A minibinder against the lipoyl-binding domain of glycine cleavage system H protein

The target, this domain from Parasynechococcus marenigrum: LVRVGISAFAVDQLGDIVFVDLPDVGDSLDKGATFGSVESVKAVEDMYAPVAGEVVQRNEAVLASPEELQNDPHGEGWLLVLR

The starting design, an 88-residue minibinder: GNYSVNGLTVDVDVTDNGDGTVVIDYDIIRGDKVMGQIVEMPKDEATDEEIRDMIATMAEPVFGIELEVVYDAKTQTLKIKILRYLNN

In silico complex, binder last:
Amino acid sequence: LVRVGISAFAVDQLGDIVFVDLPDVGDSLDKGATFGSVESVKAVEDMYAPVAGEVVQRNEAVLASPEELQNDPHGEGWLLVLR
Amino acid sequence: GNYSVNGLTVDVDVTDNGDGTVVIDYDIIRGDKVMGQIVEMPKDEATDEEIRDMIATMAEPVFGIELEVVYDAKTQTLKIKILRYLNN
């Protein structure tokens, strides 16, 4: 399993995060393909798959409360689990 | 490690969790644009080749550059070569 998130440095550069878009569980991602987006007060940035795989889990807490990305990007602010 | 060439910076840190997984924390920076990810994966899948390919694959769609990552096992040196700029 591969867990994917945004680095703390990248989150800090985005500013306040207001919306996160993630793929559905069961979707397949190709390496380097966009899988979703993060919208901040400054910009919308696409997110890209670091490895190919099927989405087996997504972080519903971040979808419901995007500020979790900023609070704990390494821990509770994870985005996807891929197989 | 941190590697910079021609205005592009790549910073990669790999942490061994001790349970058979590793965390790869990388940032790719060019000017004011940043692409940074944290990837936790099985240690035996996080080869030097996989990490090189991960970084090289991201550079094109995010920064519009074609990138070659070169690993020299003899010196244990990771080098980055910009091959071309796609949208500049």

The site centres on an exposed strand edge. The binder's fourth strand pairs with it, joining binder Gly36, Ile38 and Glu40 to target Ser7, Gly5 and Arg3 through backbone hydrogen bonds. On one flank, a target helix presents Phe9, Ala10 and Gln13 to the binder's sheet. On the other, target Lys31, Tyr48 and Pro50 meet the binder's first helix.

All structures and binding effects described here are inferred by computation, not observed in experiments. Each trial modifies the best design so far, called the reference, and is compared with it.

1. The substitution p.Ile38Tyr alters a fourth-strand residue that rests against target Ile6, Ser7 and His74. The predicted binding outcome, relative to the reference, is a wash. Tyrosine keeps the backbone pairing, exchanges the Ser7 contact for target Val4, Gly5 and Pro73, and hydrogen-bonds to the Pro73 backbone. Packing lost elsewhere may offset these additions, and Ile38 stays.

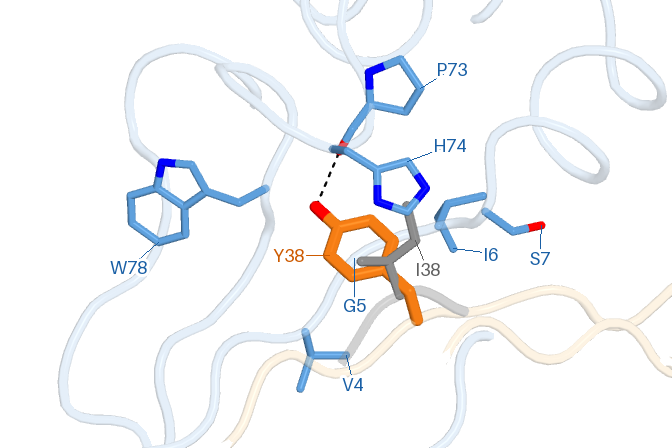
The p.Ile38Tyr site, with the old side chain gray, the new one orange, and target residues including Ile6, Pro73 and His74 blue. In every panel, a dashed line is a polar contact in that particular model; some don't hold up in repeat predictions, and the text doesn't count them.

2. In p.Ser4Asn/p.Asp27Thr, the binder's first-strand serine has no lasting target contact, while its third-strand aspartate hydrogen-bonds to target Ser7 and touches Phe9. This binder is predicted to bind about as strongly as the reference, and is set aside. Asn4 finds no steady partner, and Thr27 retains only the Phe9 contact, suggesting that the hydrogen bond is dispensable or compensated elsewhere.

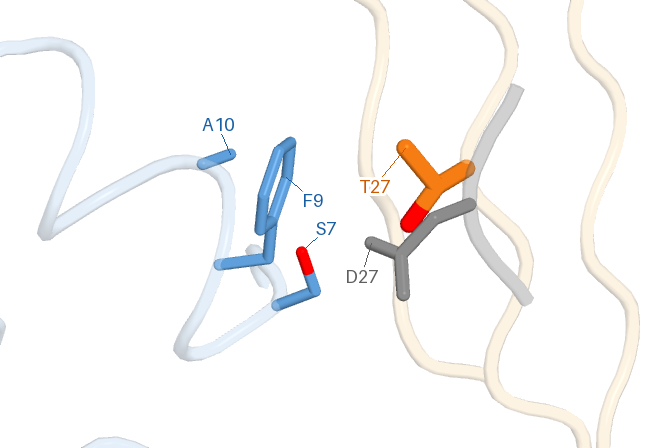
The p.Asp27Thr substitution beside target Ser7, Phe9 and Ala10.

3. With p.Gln37Asn, the binder shortens a fourth-strand side chain that hydrogen-bonds to the backbone of target Tyr48 and lies against Pro50. The modelled complex is about equally stable, so Gln37 remains. Asparagine still touches Pro50 and bonds to the backbone of target Gly5 instead. Either amide can apparently find a backbone partner here.

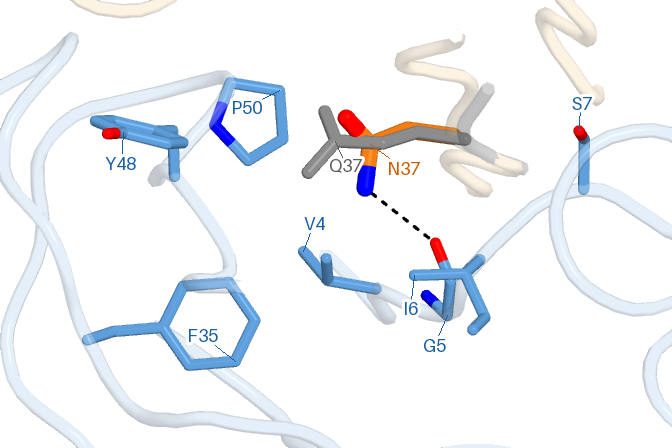
The p.Gln37Asn substitution among target Gly5, Tyr48 and Pro50.

4. The p.Val34Gln substitution replaces a fourth-strand valine nestled against target Phe9, Ala10 and Gln13. The binder's predicted hold is essentially unchanged, and valine is retained. Glutamine reaches only Gln13, but new contacts elsewhere, including a salt bridge from binder Glu45 to target Arg83, may balance the lost nonpolar packing.

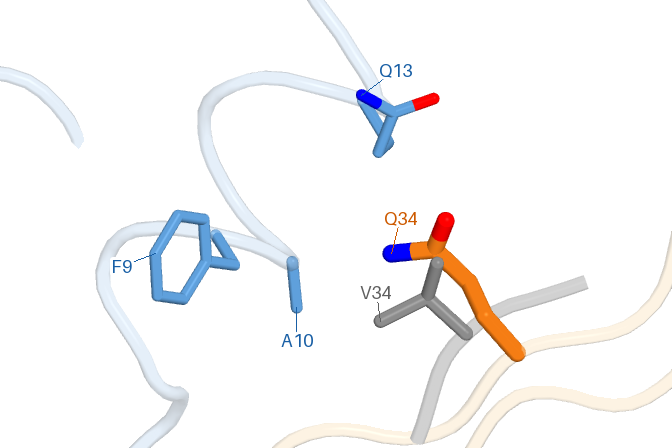
The p.Val34Gln substitution facing target Phe9, Ala10 and Gln13.

5. The pair p.Val39Asp/p.Glu50Tyr changes a fourth-strand valine touching target Pro50 and a helix glutamate salt-bridged to target Lys31. The computed outcome is neither gain nor loss, and the reference stands. Both new residues contact Pro50, and the salt bridge disappears. Aromatic packing against proline might repay that loss, although the individual effects cannot be separated.

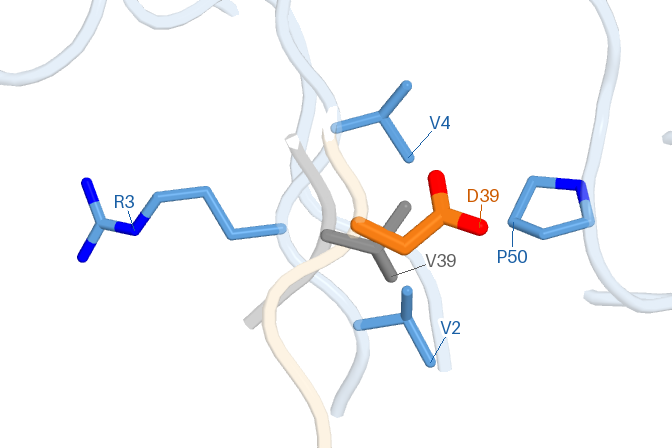
The p.Val39Asp substitution near target Val2, Arg3, Val4 and Pro50.

6. In p.Tyr26Asn, the binder gives up a third-strand ring that only grazes target Ser7 and Pro50. This variant is expected to bind about as well as the reference, and is not adopted. Asparagine just brushes Ser7, consistent with a position that contributes little directly.

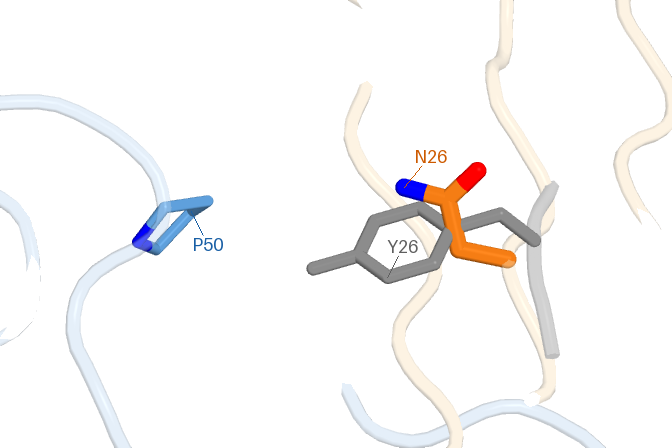
The p.Tyr26Asn substitution with target Pro50.

7. The substitution p.Met41Arg affects a fourth-strand residue lying against target Val2. Following it, the modelled complex is slightly more stable, and this design becomes the reference. Arginine keeps the Val2 contact, plausibly through its aliphatic stem, while its charged tip may suit a partly exposed position. A salt bridge also appears between binder Lys33 and target Glu45, though its link to the substitution is unclear.

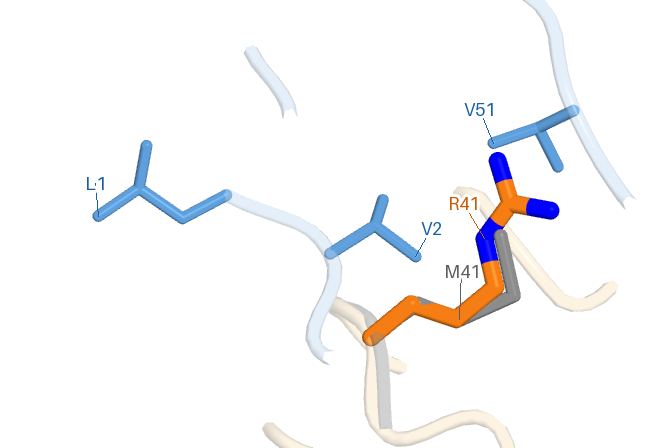
The p.Met41Arg substitution beside target Leu1, Val2 and Val51.

8. In p.Tyr26Asn/p.Gln37Val, the binder replaces both the tyrosine skimming target Ser7 and Pro50 and the glutamine that touches Pro50 and bonds to the target's Tyr48 backbone. Its predicted hold is far weaker, and the pair is rejected. No reliable bound arrangement emerges, so new contacts cannot be described. Since p.Tyr26Asn alone is tolerated in trial 6, suspicion falls on valine, whose side chain cannot hydrogen-bond, but the combination could also be responsible.

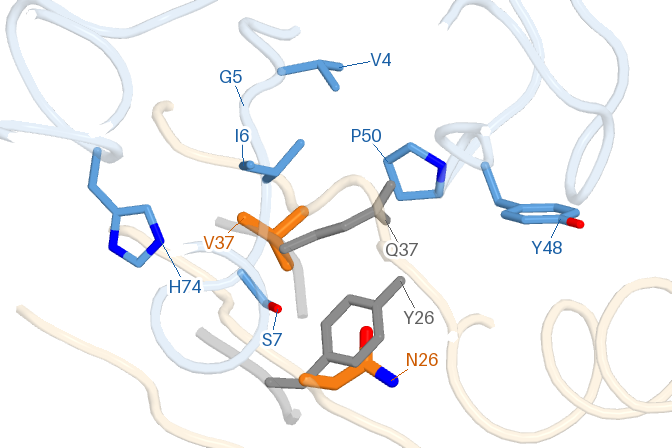
The p.Tyr26Asn/p.Gln37Val sites with target Gly5, Ser7, Tyr48 and Pro50.

9. With p.Ile29Trp, a large aromatic group replaces a third-strand residue touching target Phe9. The predicted result is a draw with the reference, which keeps Ile29. Tryptophan meets the same phenylalanine and gains no other partner, so its extra bulk seems to add little.

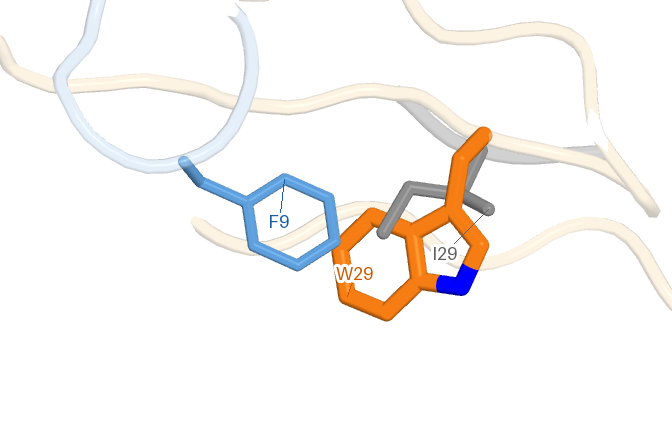
The p.Ile29Trp substitution next to target Phe9.

10. The substitution p.Asn2Ser changes a first-strand binder residue with no persistent target contact. Computed binding is about as strong as the reference's, and the change is dropped. Serine likewise makes no lasting contact, the probable reason it matters so little.

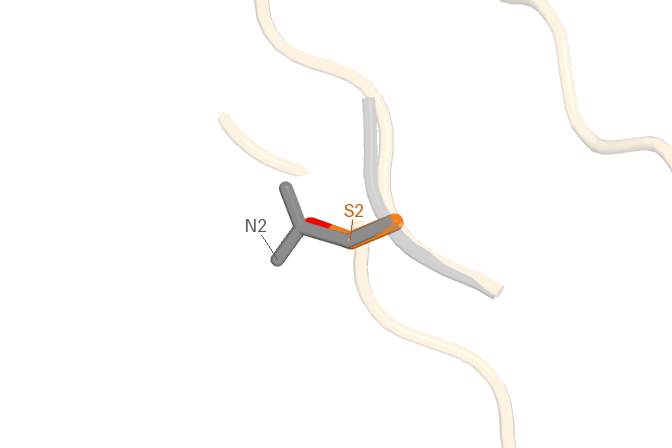
The p.Asn2Ser substitution, with no target residue near enough to draw.

11. In p.Lys79Ser, the altered lysine lies on the binder's sixth strand, outside the interface. The complex is predicted to be about equally stable, and Lys79 stays. Serine does not engage the target either. Elsewhere, the salt bridge from binder Asp53 to target Lys31 lapses, hinting that it is not essential.

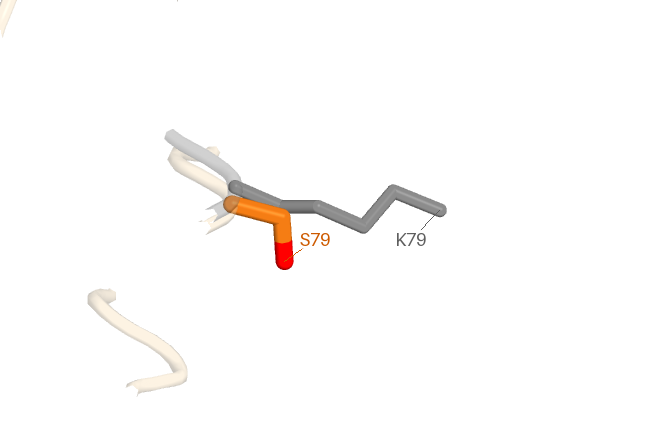
The p.Lys79Ser substitution, with no target residue within drawing range.

12. The pair p.Arg41Tyr/p.Asp53Thr replaces the strand arginine resting on target Val2 and the helix aspartate salt-bridged to target Lys31. The binder's modelled hold is much the same, so neither is kept. Tyr41 spans target Val2 and Val51, while Thr53 touches Lys31 without pairing charges, and the bridge from binder Lys33 to target Glu45 is lost. Broader packing and weaker electrostatics may cancel.

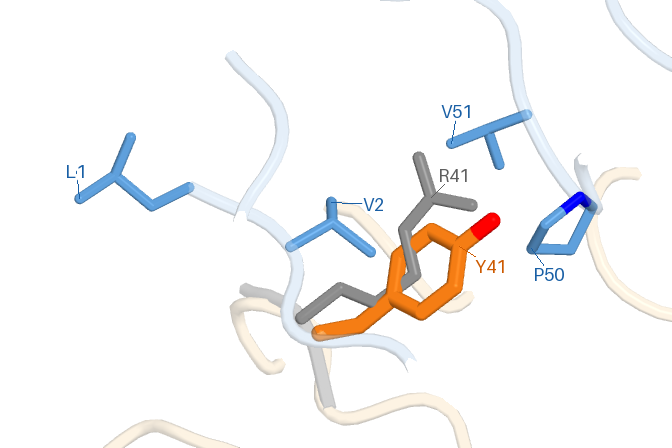
The p.Arg41Tyr substitution near target Leu1, Val2, Pro50 and Val51.

13. The substitution p.Ala73Ile enlarges a binder loop residue that has no regular partner on the target. The predicted binding outcome is a slight gain, and Ile73 joins Arg41 in the reference. Isoleucine also lies off the interface, so the contacts do not explain the result.

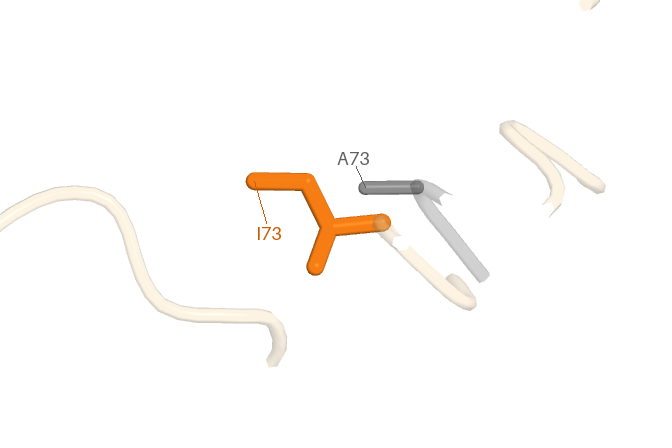
The p.Ala73Ile substitution, with no target residue close enough to show.

14. In p.Pro61Val/p.Glu68Asp, the proline sits in the binder's first helix against target Tyr48, while the fifth-strand glutamate has no sustained target contact. This binder is predicted to bind far more strongly than the reference, and replaces it. Val61 touches target Gly32 as well as Tyr48, binder Met58 gains contact with target Ala49 and Pro50, and Asp68 stays off the interface. Replacing proline restores a backbone amide hydrogen and may let the helix seat better, but neither substitution is tested alone.

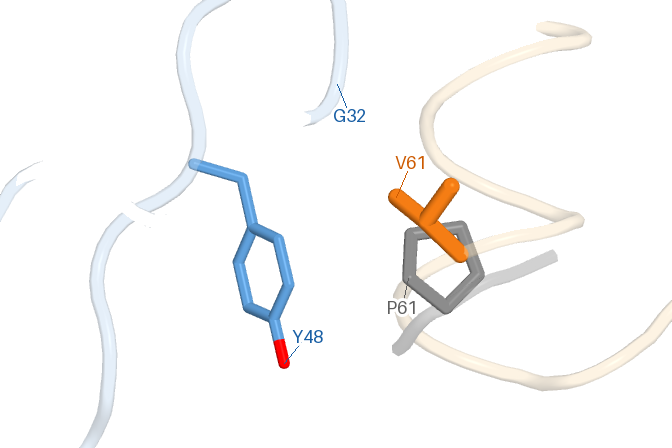
The p.Pro61Val substitution beside target Gly32 and Tyr48.

The best design overall carries p.Met41Arg/p.Pro61Val/p.Glu68Asp/p.Ala73Ile. Its interface is modelled with confidence, and its predicted binding is far better than that of the starting design.

Its sequence: GNYSVNGLTVDVDVTDNGDGTVVIDYDIIRGDKVMGQIVERPKDEATDEEIRDMIATMAEVVFGIELDVVYDIKTQTLKIKILRYLNN

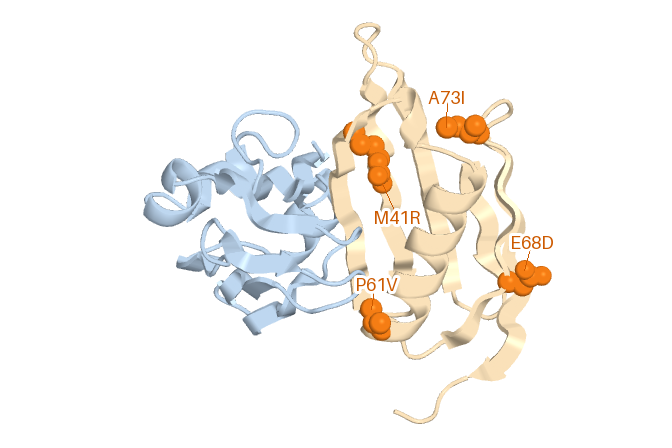
The whole final complex, with the target pale blue, the binder pale orange, and side chains that differ from the start as orange spheres.

For this target, the predictions favor a binder that pairs with the exposed strand through Gly36, Ile38 and Glu40 and lays a nonpolar helix face alongside it. Binder Met54, Met58, Val61 and Val62 together cover target Gly32 and Tyr48 to Pro50. The largest predicted gain accompanies valine in place of proline at binder position 61, together with Asp68. Arginine at 41 and isoleucine at the noncontacting position 73 each bring a slight predicted advantage.

Binder Ile29 and Val34 cover target Phe9, and binder Glu40 and Glu50 complement the charges of target Arg3 and Lys31. There is some latitude: larger aromatics at binder positions 29 and 38 offer no computed benefit, and variants lacking either salt bridge to Lys31 fare about the same. At position 37, the predictions favor an amide, glutamine or asparagine, that can reach the target's backbone. The change they most clearly discourage is valine there combined with asparagine at 26.